Dynein light chain from leotiomycetes: replacements in an antibody binder, one variant at a time

The target was a dynein light chain from leotiomycetes, possibly one domain of it: MANNEKNPEKLEAQVKSADMDIAQYIKKEFDDKRGATWHCIVGRNFGSFVTHETKHFIYFYLGHCAILLFKTQ
The starting binder was an antibody Fv, its heavy and light chains each numbered sequentially from their first residue: VH: QVQLQESGPGLVKPSETLSLTCTVSGGSIDDYFHTWIRQPPGKGLEWIGYIIFEIITNYNPSLKSRVTISVDTSKSQFSLKLSSVTAADTAVYYCATARLGGMAEGDPADVWGHGTTVTVSS VL: DIQMTQSPSSVSASVGDRVTITCRASQGIDNFLAWYQQKPGKAPKLLIYAASTLQSGVPSRFSGSGSGTDFTLTISSLQPEDFATYYCQQLYDLPYTFGQGTKVEIK

Here is the predicted structure of the unmutated complex.
Amino acid sequence: MANNEKNPEKLEAQVKSADMDIAQYIKKEFDDKRGATWHCIVGRNFGSFVTHETKHFIYFYLGHCAILLFKTQ
Amino acid sequence: QVQLQESGPGLVKPSETLSLTCTVSGGSIDDYFHTWIRQPPGKGLEWIGYIIFEIITNYNPSLKSRVTISVDTSKSQFSLKLSSVTAADTAVYYCATARLGGMAEGDPADVWGHGTTVTVSS
Amino acid sequence: DIQMTQSPSSVSASVGDRVTITCRASQGIDNFLAWYQQKPGKAPKLLIYAASTLQSGVPSRFSGSGSGTDFTLTISSLQPEDFATYYCQQLYDLPYTFGQGTKVEIK
Repeated sequence: MANNEKNPEKLEAQVKSADMDIAQYIKKEFDDKRGATWHCIVGRNFGSFVTHETKHFIYFYLGHCAILLFKTQ
Repeated sequence: QVQLQESGPGLVKPSETLSLTCTVSGGSIDDYFHTWIRQPPGKGLEWIGYIIFEIITNYNPSLKSRVTISVDTSKSQFSLKLSSVTAADTAVYYCATARLGGMAEGDPADVWGHGTTVTVSS
Repeated sequence: DIQMTQSPSSVSASVGDRVTITCRASQGIDNFLAWYQQKPGKAPKLLIYAASTLQSGVPSRFSGSGSGTDFTLTISSLQPEDFATYYCQQLYDLPYTFGQGTKVEIK
């Protein structure tokens, strides 16, 4: 059914949080200052399976929030 | 292996700005959190703030309006400016780093400078 | 701000003794806790991070335990080079506060 496809409003609701605001801020700052394209994941417990540019994969903390930051292309 | 050394004036007059520089050698300045911590005479440690990638800064709220931390990548240096100082700002000031991607909860500082004493006196 | 309270303020012990230092957080900090050693006139040195993980190059006589609010640093057999002041630091929320310190003196 067509409703099995992603719904933009449903996806937006799923990712809207304080963590998402932090991730968006960090991504935008890095794109602006270090060149595109960066991706940022913020949270406490997450798994990830990503492909990234060599030596552009950083994991760090902002308080107890874990931040995964990596560059593609 | 990364090494840190603080430099700056040891005596600062009240109401003036304290300005310190930390020189980073033996590693890339972009690979680390850059942190300032101070210790008043005979007292404990106080976290001042950090900067990473010249981009993300966080400061101790008790000092936030008076503190600026910045990086000069071309000189492999990061700096602390603390404005409007009083006698309460007399302390040993340490610069410290934690390697980004070190996988340690909270990214504790594992390399410290030698510390520099700053006295605020007229 | 999260307050970190250490006890005791000081301890006198002999070489070979087991020394225990505690650190209590004013709220839960999970395992976001580090321990540092500071000798007179020197910068602090990281001993333990994540409450219980020993930093590379630190002797195995040092160990850390605890989670949540109550944490312990243990020196299993005190050596002459271990007299120093020890600090805990929480890294859970800004500002990253330290305990007031515990001074370990050799008898």
Every structure and every binding outcome described here was computed from a modeled interface, not measured, so whether any of these designs really binds is unknown.

The first variant was heavy D30Q/D107F, binder against the target: a predicted regression from the best design so far, which at this point was the starting design. Heavy D30, in CDR-H1, had sat lightly against the target's R34. Heavy D107, in CDR-H3, had lain against the target's F60 and Y61, its side chain hydrogen-bonded to the backbone of Y61. The variant's interface was too uncertain to read, but phenylalanine cannot make a side-chain hydrogen bond, which may have contributed. The starting design was kept.

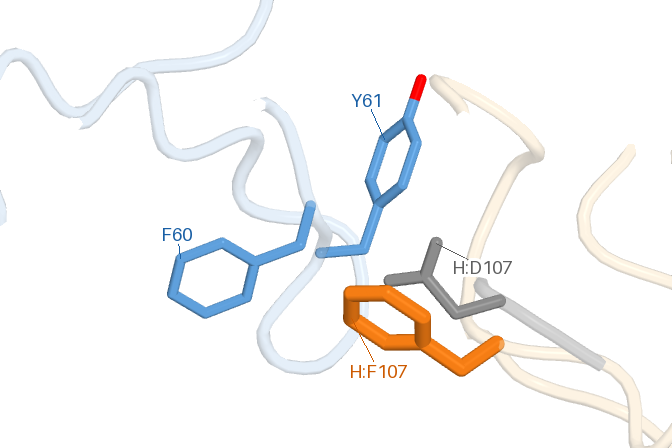
Heavy D107F, laid onto the earlier design's pose, with the old side chain in gray, the new one in orange and the target's F60 and Y61 in blue. Dashes in these pictures mark polar contacts in a single prediction; only those that persist from model to model count as bonds in the text.

When heavy E105P and light Y92W were modeled together, the complex with the target was predicted to be about as stable as before. Proline at heavy 105, in CDR-H3, had less contact with the target's Y61 than glutamate. Tryptophan at light 92, in CDR-L3, kept the backbone hydrogen bonds to the target's H64 and extended onto R44. A small loss and a small gain may have offset each other. Neither replacement was carried forward.

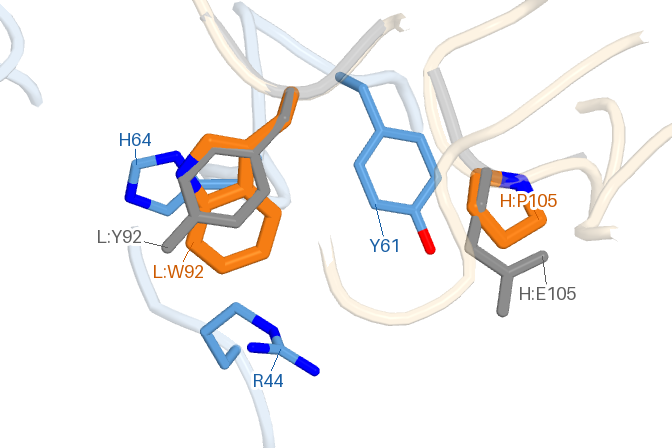
Light Y92W and heavy E105P, with the old binder laid onto the new pose, near the target's R44, Y61 and H64.

Relative to the best design so far, heavy F53M/light Y92W was predicted to strengthen the association with the target. Methionine at heavy 53, in CDR-H2, kept everything phenylalanine had: contact with the target's F30, R34 and I58, and a hydrogen bond from its own backbone to R34. Light W92 again reached R44 as well as H64. The larger aromatic surface may have helped, though the two replacements were not separated. Both were carried forward, making this the best design so far.

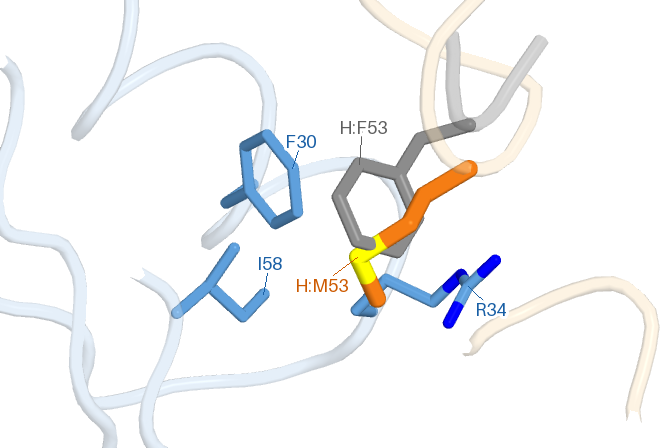
Heavy F53M beside the target's F30, R34 and I58.

Introducing heavy I55T/I56T/E105Y into the binder was predicted to lower its affinity for the target by a large margin. Heavy I55 had rested on the target's E29, F30 and K33, and its CDR-H2 neighbor I56 on I26, F30 and F60. Heavy E105 had only light contact with Y61. No reliable interface came back, but threonine is smaller and more polar than isoleucine, a likely handicap against these greasy residues. The best design so far was unchanged.

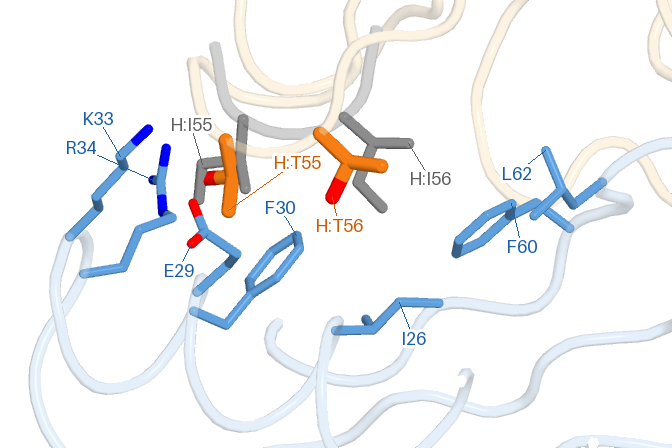
Heavy I55T and I56T, with the target's I26, E29, F30, K33, R34, F60 and L62.

Next came heavy F33I/D107N, binder against the target: essentially no predicted change from the best design so far. Isoleucine at heavy 33, in CDR-H1, touched the target's F60 less than phenylalanine had. Asparagine at heavy 107 kept its predecessor's contacts with F60 and Y61, along with the side-chain hydrogen bond to the backbone of Y61. Asparagine is close to aspartate in size and still polar, which may be why it was tolerated. Neither replacement was adopted.

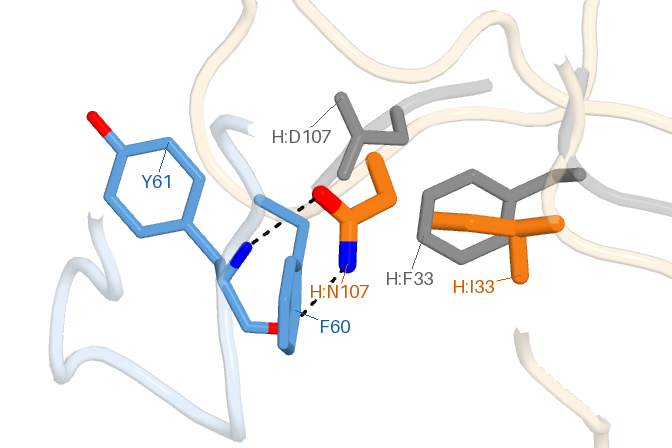
Heavy D107N and F33I, with the target's F60 and Y61.

When heavy H34L/G102Q was modeled, the complex with the target was predicted to be stabilized. Neither position, one in CDR-H1 and the other in CDR-H3, had a steady target contact before or after. What changed was nearby: heavy M103 settled against the target's F60, Y61 and A66, while heavy Y50 let go of L62 and heavy D107 of F60. The added hydrophobic contact from M103 may account for the gain, but which replacement prompted it is unknown. Both were carried forward into a new best design.

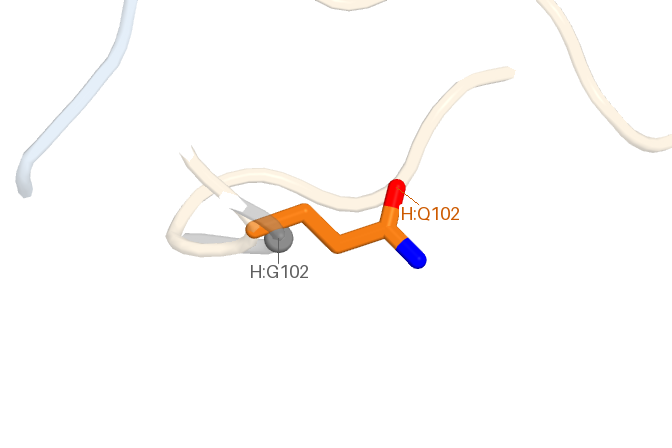
Heavy G102Q, with the old binder laid onto the new pose and no target residue close enough to be drawn.

Relative to the best design so far, heavy N58A/light F32Q/light D93N was predicted to weaken the association with the target severely. Light F32, in CDR-L1, had covered the target's Y61 and H64, and glutamine held neither. Light D93 had hydrogen-bonded to H64, and asparagine only grazed it. Heavy N58 had made just a light contact with L62. The whole pose shifted, costing heavy G101 its backbone hydrogen bond to Y59 and heavy M103 its hold on F60 and Y61. Losing the aromatic ring at light 32 may have been part of the problem. The previous design stayed in place.

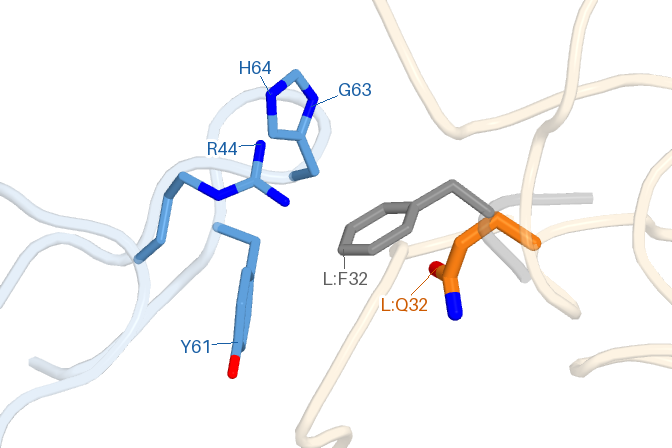
Light F32Q, with the target's R44, Y61, G63 and H64.

Introducing heavy L100G/light L91I into the binder was predicted to lower its affinity for the target greatly. Heavy L100, in CDR-H3, had lain against the target's I58 and F60, while light L91, in CDR-L3, had only brushed G63 and H64. The new interface could not be read with confidence. Glycine has no side chain to cover I58 and F60, so heavy 100 is the likelier culprit. Neither replacement was kept.

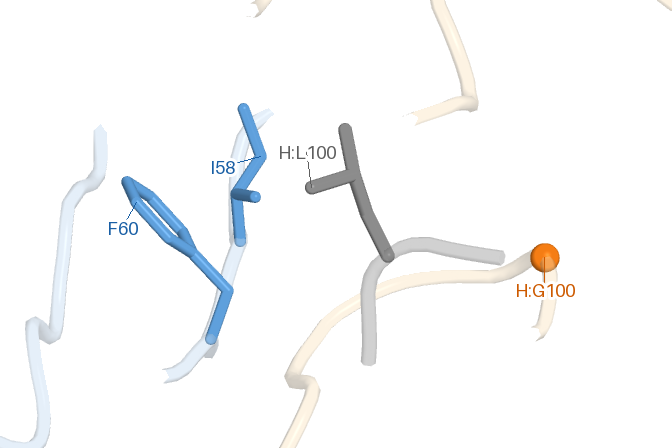
Heavy L100G, laid onto the earlier design's pose, with the target's I58 and F60.

Then heavy I56S/light F32P, binder against the target: a large predicted regression from the best design so far. Heavy I56 had been in contact with the target's I26, F30 and F60, and light F32 with Y61 and H64. Again the modeled interface was too uncertain to show what replaced those contacts. Serine is small and polar where isoleucine is bulky and greasy, a plausible reason for part of the loss. The best design so far stood.

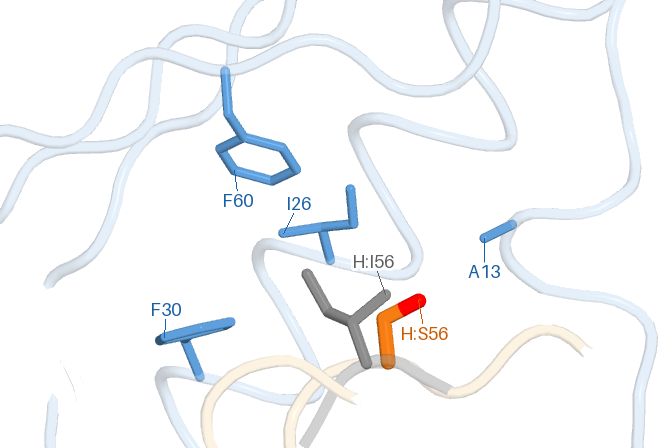
Heavy I56S, laid onto the earlier design's pose, with the target's A13, I26, F30 and F60.

When heavy I52P/Y59A/G101S was modeled, the complex with the target was predicted to be strongly destabilized. Heavy I52, in CDR-H2, had sat on the target's F60. Heavy G101, in CDR-H3, had paired backbone to backbone with the target's Y59. The binder's own heavy Y59 had no steady target contact. Proline is smaller than isoleucine and may have covered F60 less well, but with no trustworthy pose the blame cannot be divided. All three replacements were dropped.

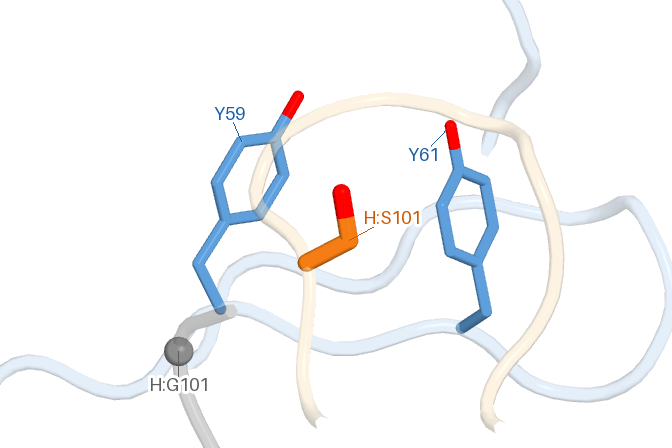
Heavy G101S, laid onto the earlier design's pose, with the target's Y59 and Y61.

Relative to the best design so far, heavy D30E/I52M was predicted to leave the association with the target about the same. Heavy D30 by now formed a salt bridge with the target's R34, and glutamate, with the same charge, kept it. Methionine at heavy 52 still covered F60. Elsewhere, heavy E54 lost its own salt bridge with R34, and heavy M103 its contacts with F60 and A66. Like-for-like chemistry at the two positions may explain the tolerance. Neither replacement was carried forward.

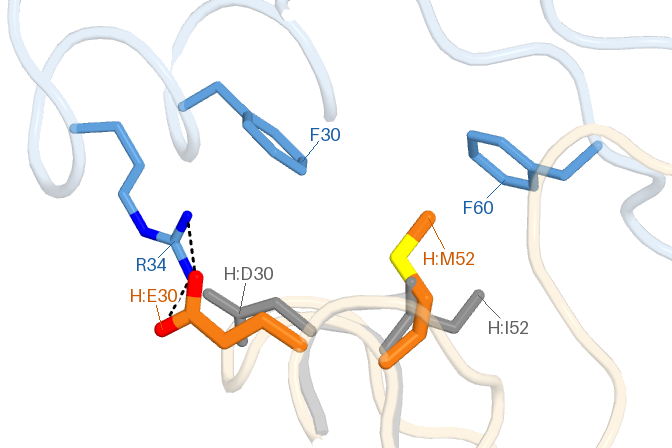
Heavy I52M and D30E, with the target's F30, R34 and F60.

Introducing heavy G106D/light Y96S into the binder was predicted to lower its affinity for the target. Light Y96, in CDR-L3, had lain against the target's G63, with its side chain hydrogen-bonded to that residue's backbone. Serine, much smaller, probably could not reach, and both contacts vanished. Heavy G106 had only lightly touched Y61 and G63, and aspartate touched neither. Heavy M103 also came away from F60, Y61 and A66, though heavy Y50 regained L62. The earlier design was retained.

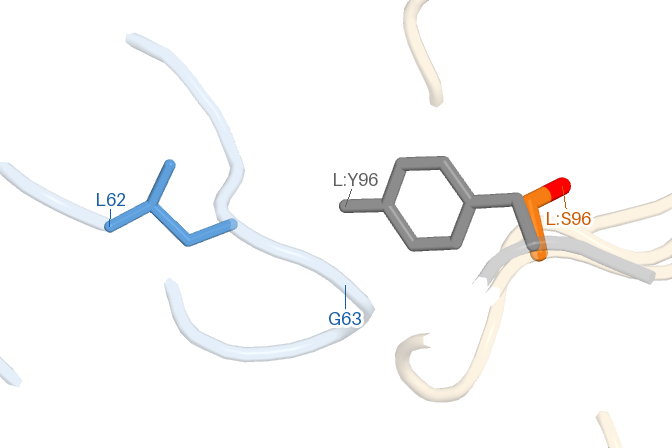
Light Y96S, with the target's L62 and G63.

The next variant was heavy G101P/light F32L, binder against the target: a large predicted regression from the best design so far. With proline at heavy 101, the backbone hydrogen bond to the target's Y59 was gone. Leucine at light 32 still met H64 but lost Y61, perhaps because it is smaller and lacks an aromatic ring. Heavy F33 and M103 both lost F60. Heavy E105 gained a salt bridge with R44 and contact with Y61, and heavy Y50 gained L62, without rescuing the prediction. The best design so far was unchanged.

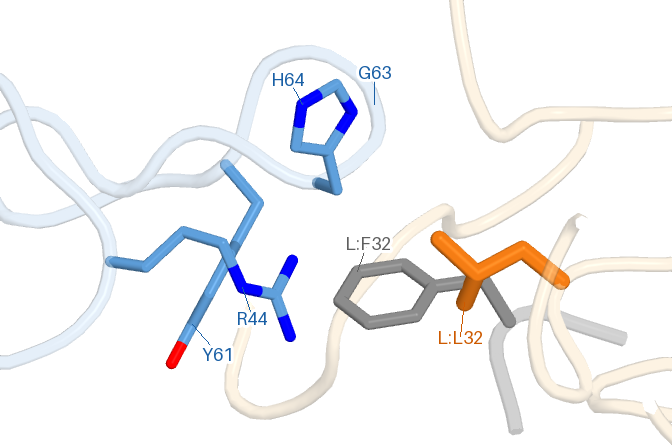
Light F32L, with the target's R44, Y61, G63 and H64.

When heavy G101K/light D30Y/light W92F was modeled, the complex with the target was predicted to be destabilized. Lysine at heavy 101 kept the backbone pairing with the target's Y59 and even added contact with I58 and Y59. The light chain fared differently. D30, in CDR-L1, had formed a salt bridge with R44, and tyrosine only skimmed it. Phenylalanine at light 92 kept H64 but lost R44. Removing a negative charge opposite a positive one is a probable cost. None of the three was adopted.

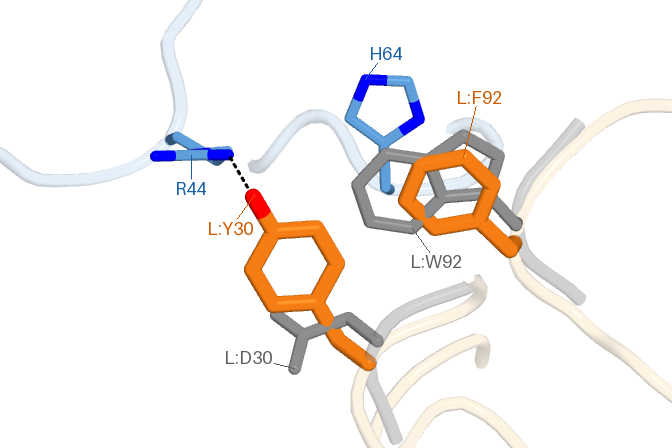
Light W92F and D30Y, with the target's R44 and H64.

Relative to the best design so far, heavy I29V/A104Y/light D30E was predicted to strengthen the association with the target. Glutamate at light 30 kept the salt bridge with the target's R44, as its matching charge would suggest. Heavy 29, in CDR-H1, had no steady target contact with either residue, and heavy 104, in CDR-H3, touched Y61 only lightly both before and after. The contacts therefore do not explain the gain. All three replacements were carried forward into a new best design.

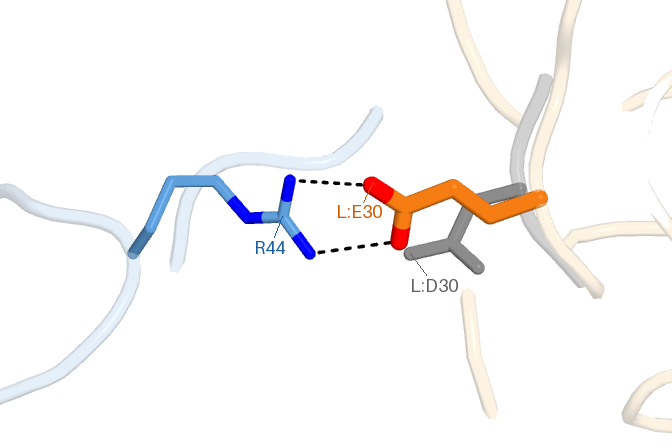
Light D30E, with the target's R44.

Introducing heavy M53L/M103G/D107N into the binder was predicted to lower its affinity for the target. Leucine at heavy 53 kept F30, I58 and the backbone hydrogen bond to R34, but no longer lay against R34's side. Heavy M103 had covered the target's Y59, F60 and Y61, and glycine, lacking a side chain, left only faint contact with Y59 and Y61, a likely part of the loss. Heavy N107 kept its hydrogen bond to the backbone of Y61 but not its packing there. The heavy D30 salt bridge with R34 and the heavy G101 pairing with Y59 also disappeared, despite new contacts with L62 and G63 elsewhere. The variant was set aside.

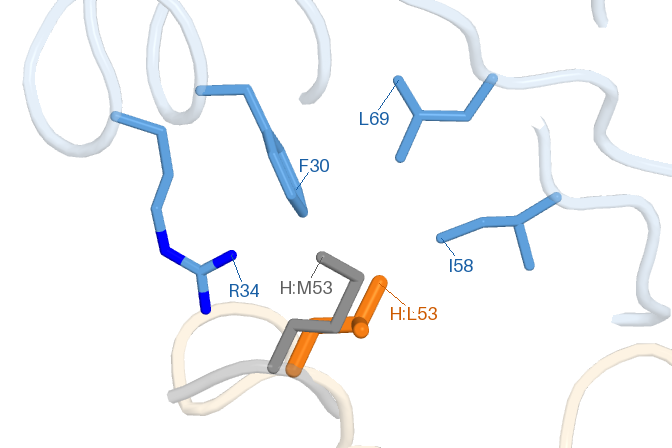
Heavy M53L, with the target's F30, R34, I58 and L69.

After that came heavy E54D/I55V/light E30G, binder against the target: a predicted regression from the best design so far. Heavy E54, in CDR-H2, had formed a salt bridge with the target's R34, and the shorter aspartate only approached R34 and K33. Valine at heavy 55 held E29, F30 and K33 and added R34. Glycine at light 30 left R44 without its charged partner, and light W92 lost R44 too. The weakened charge pairing is the plainest candidate for the drop. The previous best was kept.

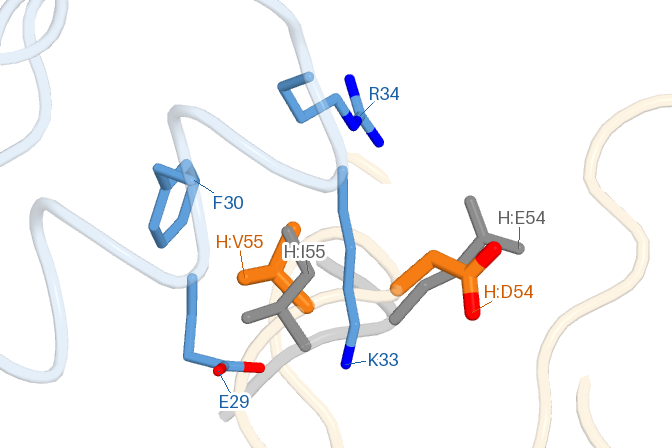
Heavy I55V and E54D, with the target's E29, F30, K33 and R34.

When heavy E105M/light F32W was modeled, the complex with the target was predicted to be destabilized. Yet methionine at heavy 105 still touched the target's Y61 lightly, tryptophan at light 32 still covered Y61 and H64, and light L94 gained contact with L62. The contacts give no reason for the decline. Neither replacement was carried forward.

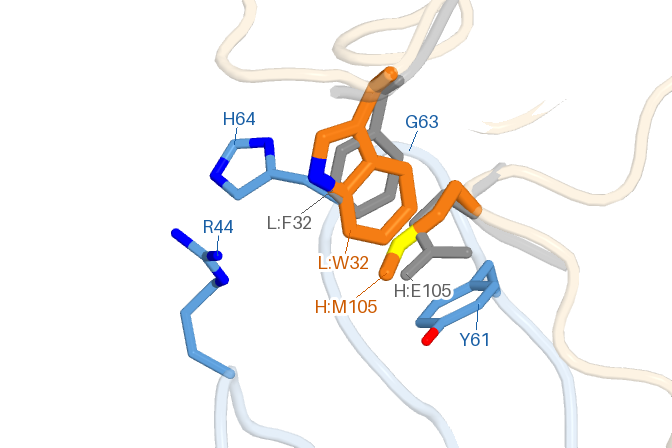
Light F32W and heavy E105M, with the target's R44, Y61, G63 and H64.

The overall best was therefore the design carrying heavy I29V, H34L, F53M, G102Q and A104Y with light D30E and Y92W, predicted to bind far better than the start, through an interface modeled with moderate confidence: VH: QVQLQESGPGLVKPSETLSLTCTVSGGSVDDYFLTWIRQPPGKGLEWIGYIIMEIITNYNPSLKSRVTISVDTSKSQFSLKLSSVTAADTAVYYCATARLGQMYEGDPADVWGHGTTVTVSS VL: DIQMTQSPSSVSASVGDRVTITCRASQGIENFLAWYQQKPGKAPKLLIYAASTLQSGVPSRFSGSGSGTDFTLTISSLQPEDFATYYCQQLWDLPYTFGQGTKVEIK

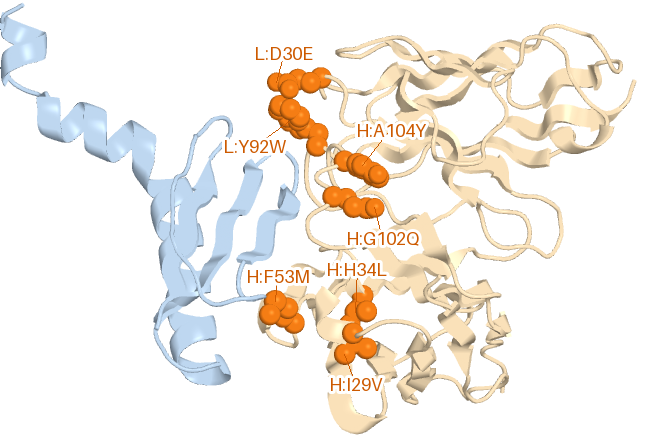
The whole final complex, with the target in pale blue, the binder in pale orange, and the side chains that differ from the start as orange spheres.

What did this target want from a binder? The predictions favored a greasy heavy-chain core against the target's I26, F30, I58 and F60. Heavy 55 and 56 called for branched hydrophobic side chains. Small polar ones at 56 appeared only in variants that fell far behind, while valine at 55 at least preserved the contacts. Heavy 100 seemed to need leucine's bulk, heavy 52 accepted methionine but not, it appeared, proline, and heavy 53 suited methionine. Heavy M103 was worth keeping for its reach across Y59, F60 and Y61.

Around that core, the predictions favored negative charge facing the target's arginines: heavy 30 and 54 toward R34, light 30 toward R44. Aspartate or glutamate served at heavy 30 and light 30, but shortening heavy E54 cost its salt bridge. Heavy 107 wanted a side chain able to hydrogen-bond to the backbone of Y61, which asparagine could also do. Heavy G101 was best left alone, since serine, proline and lysine all came in losing variants.

On the light chain, the predictions favored phenylalanine at 32, tyrosine at 96 against G63, and tryptophan at 92, spanning R44 and H64. The things to avoid were small or polar residues in the greasy core, lost charge opposite R34 or R44, and any casual change at light 32, where even tryptophan was in a losing variant. Nearly all of this rests on replacements made together, so each lesson is a lead to test one position at a time.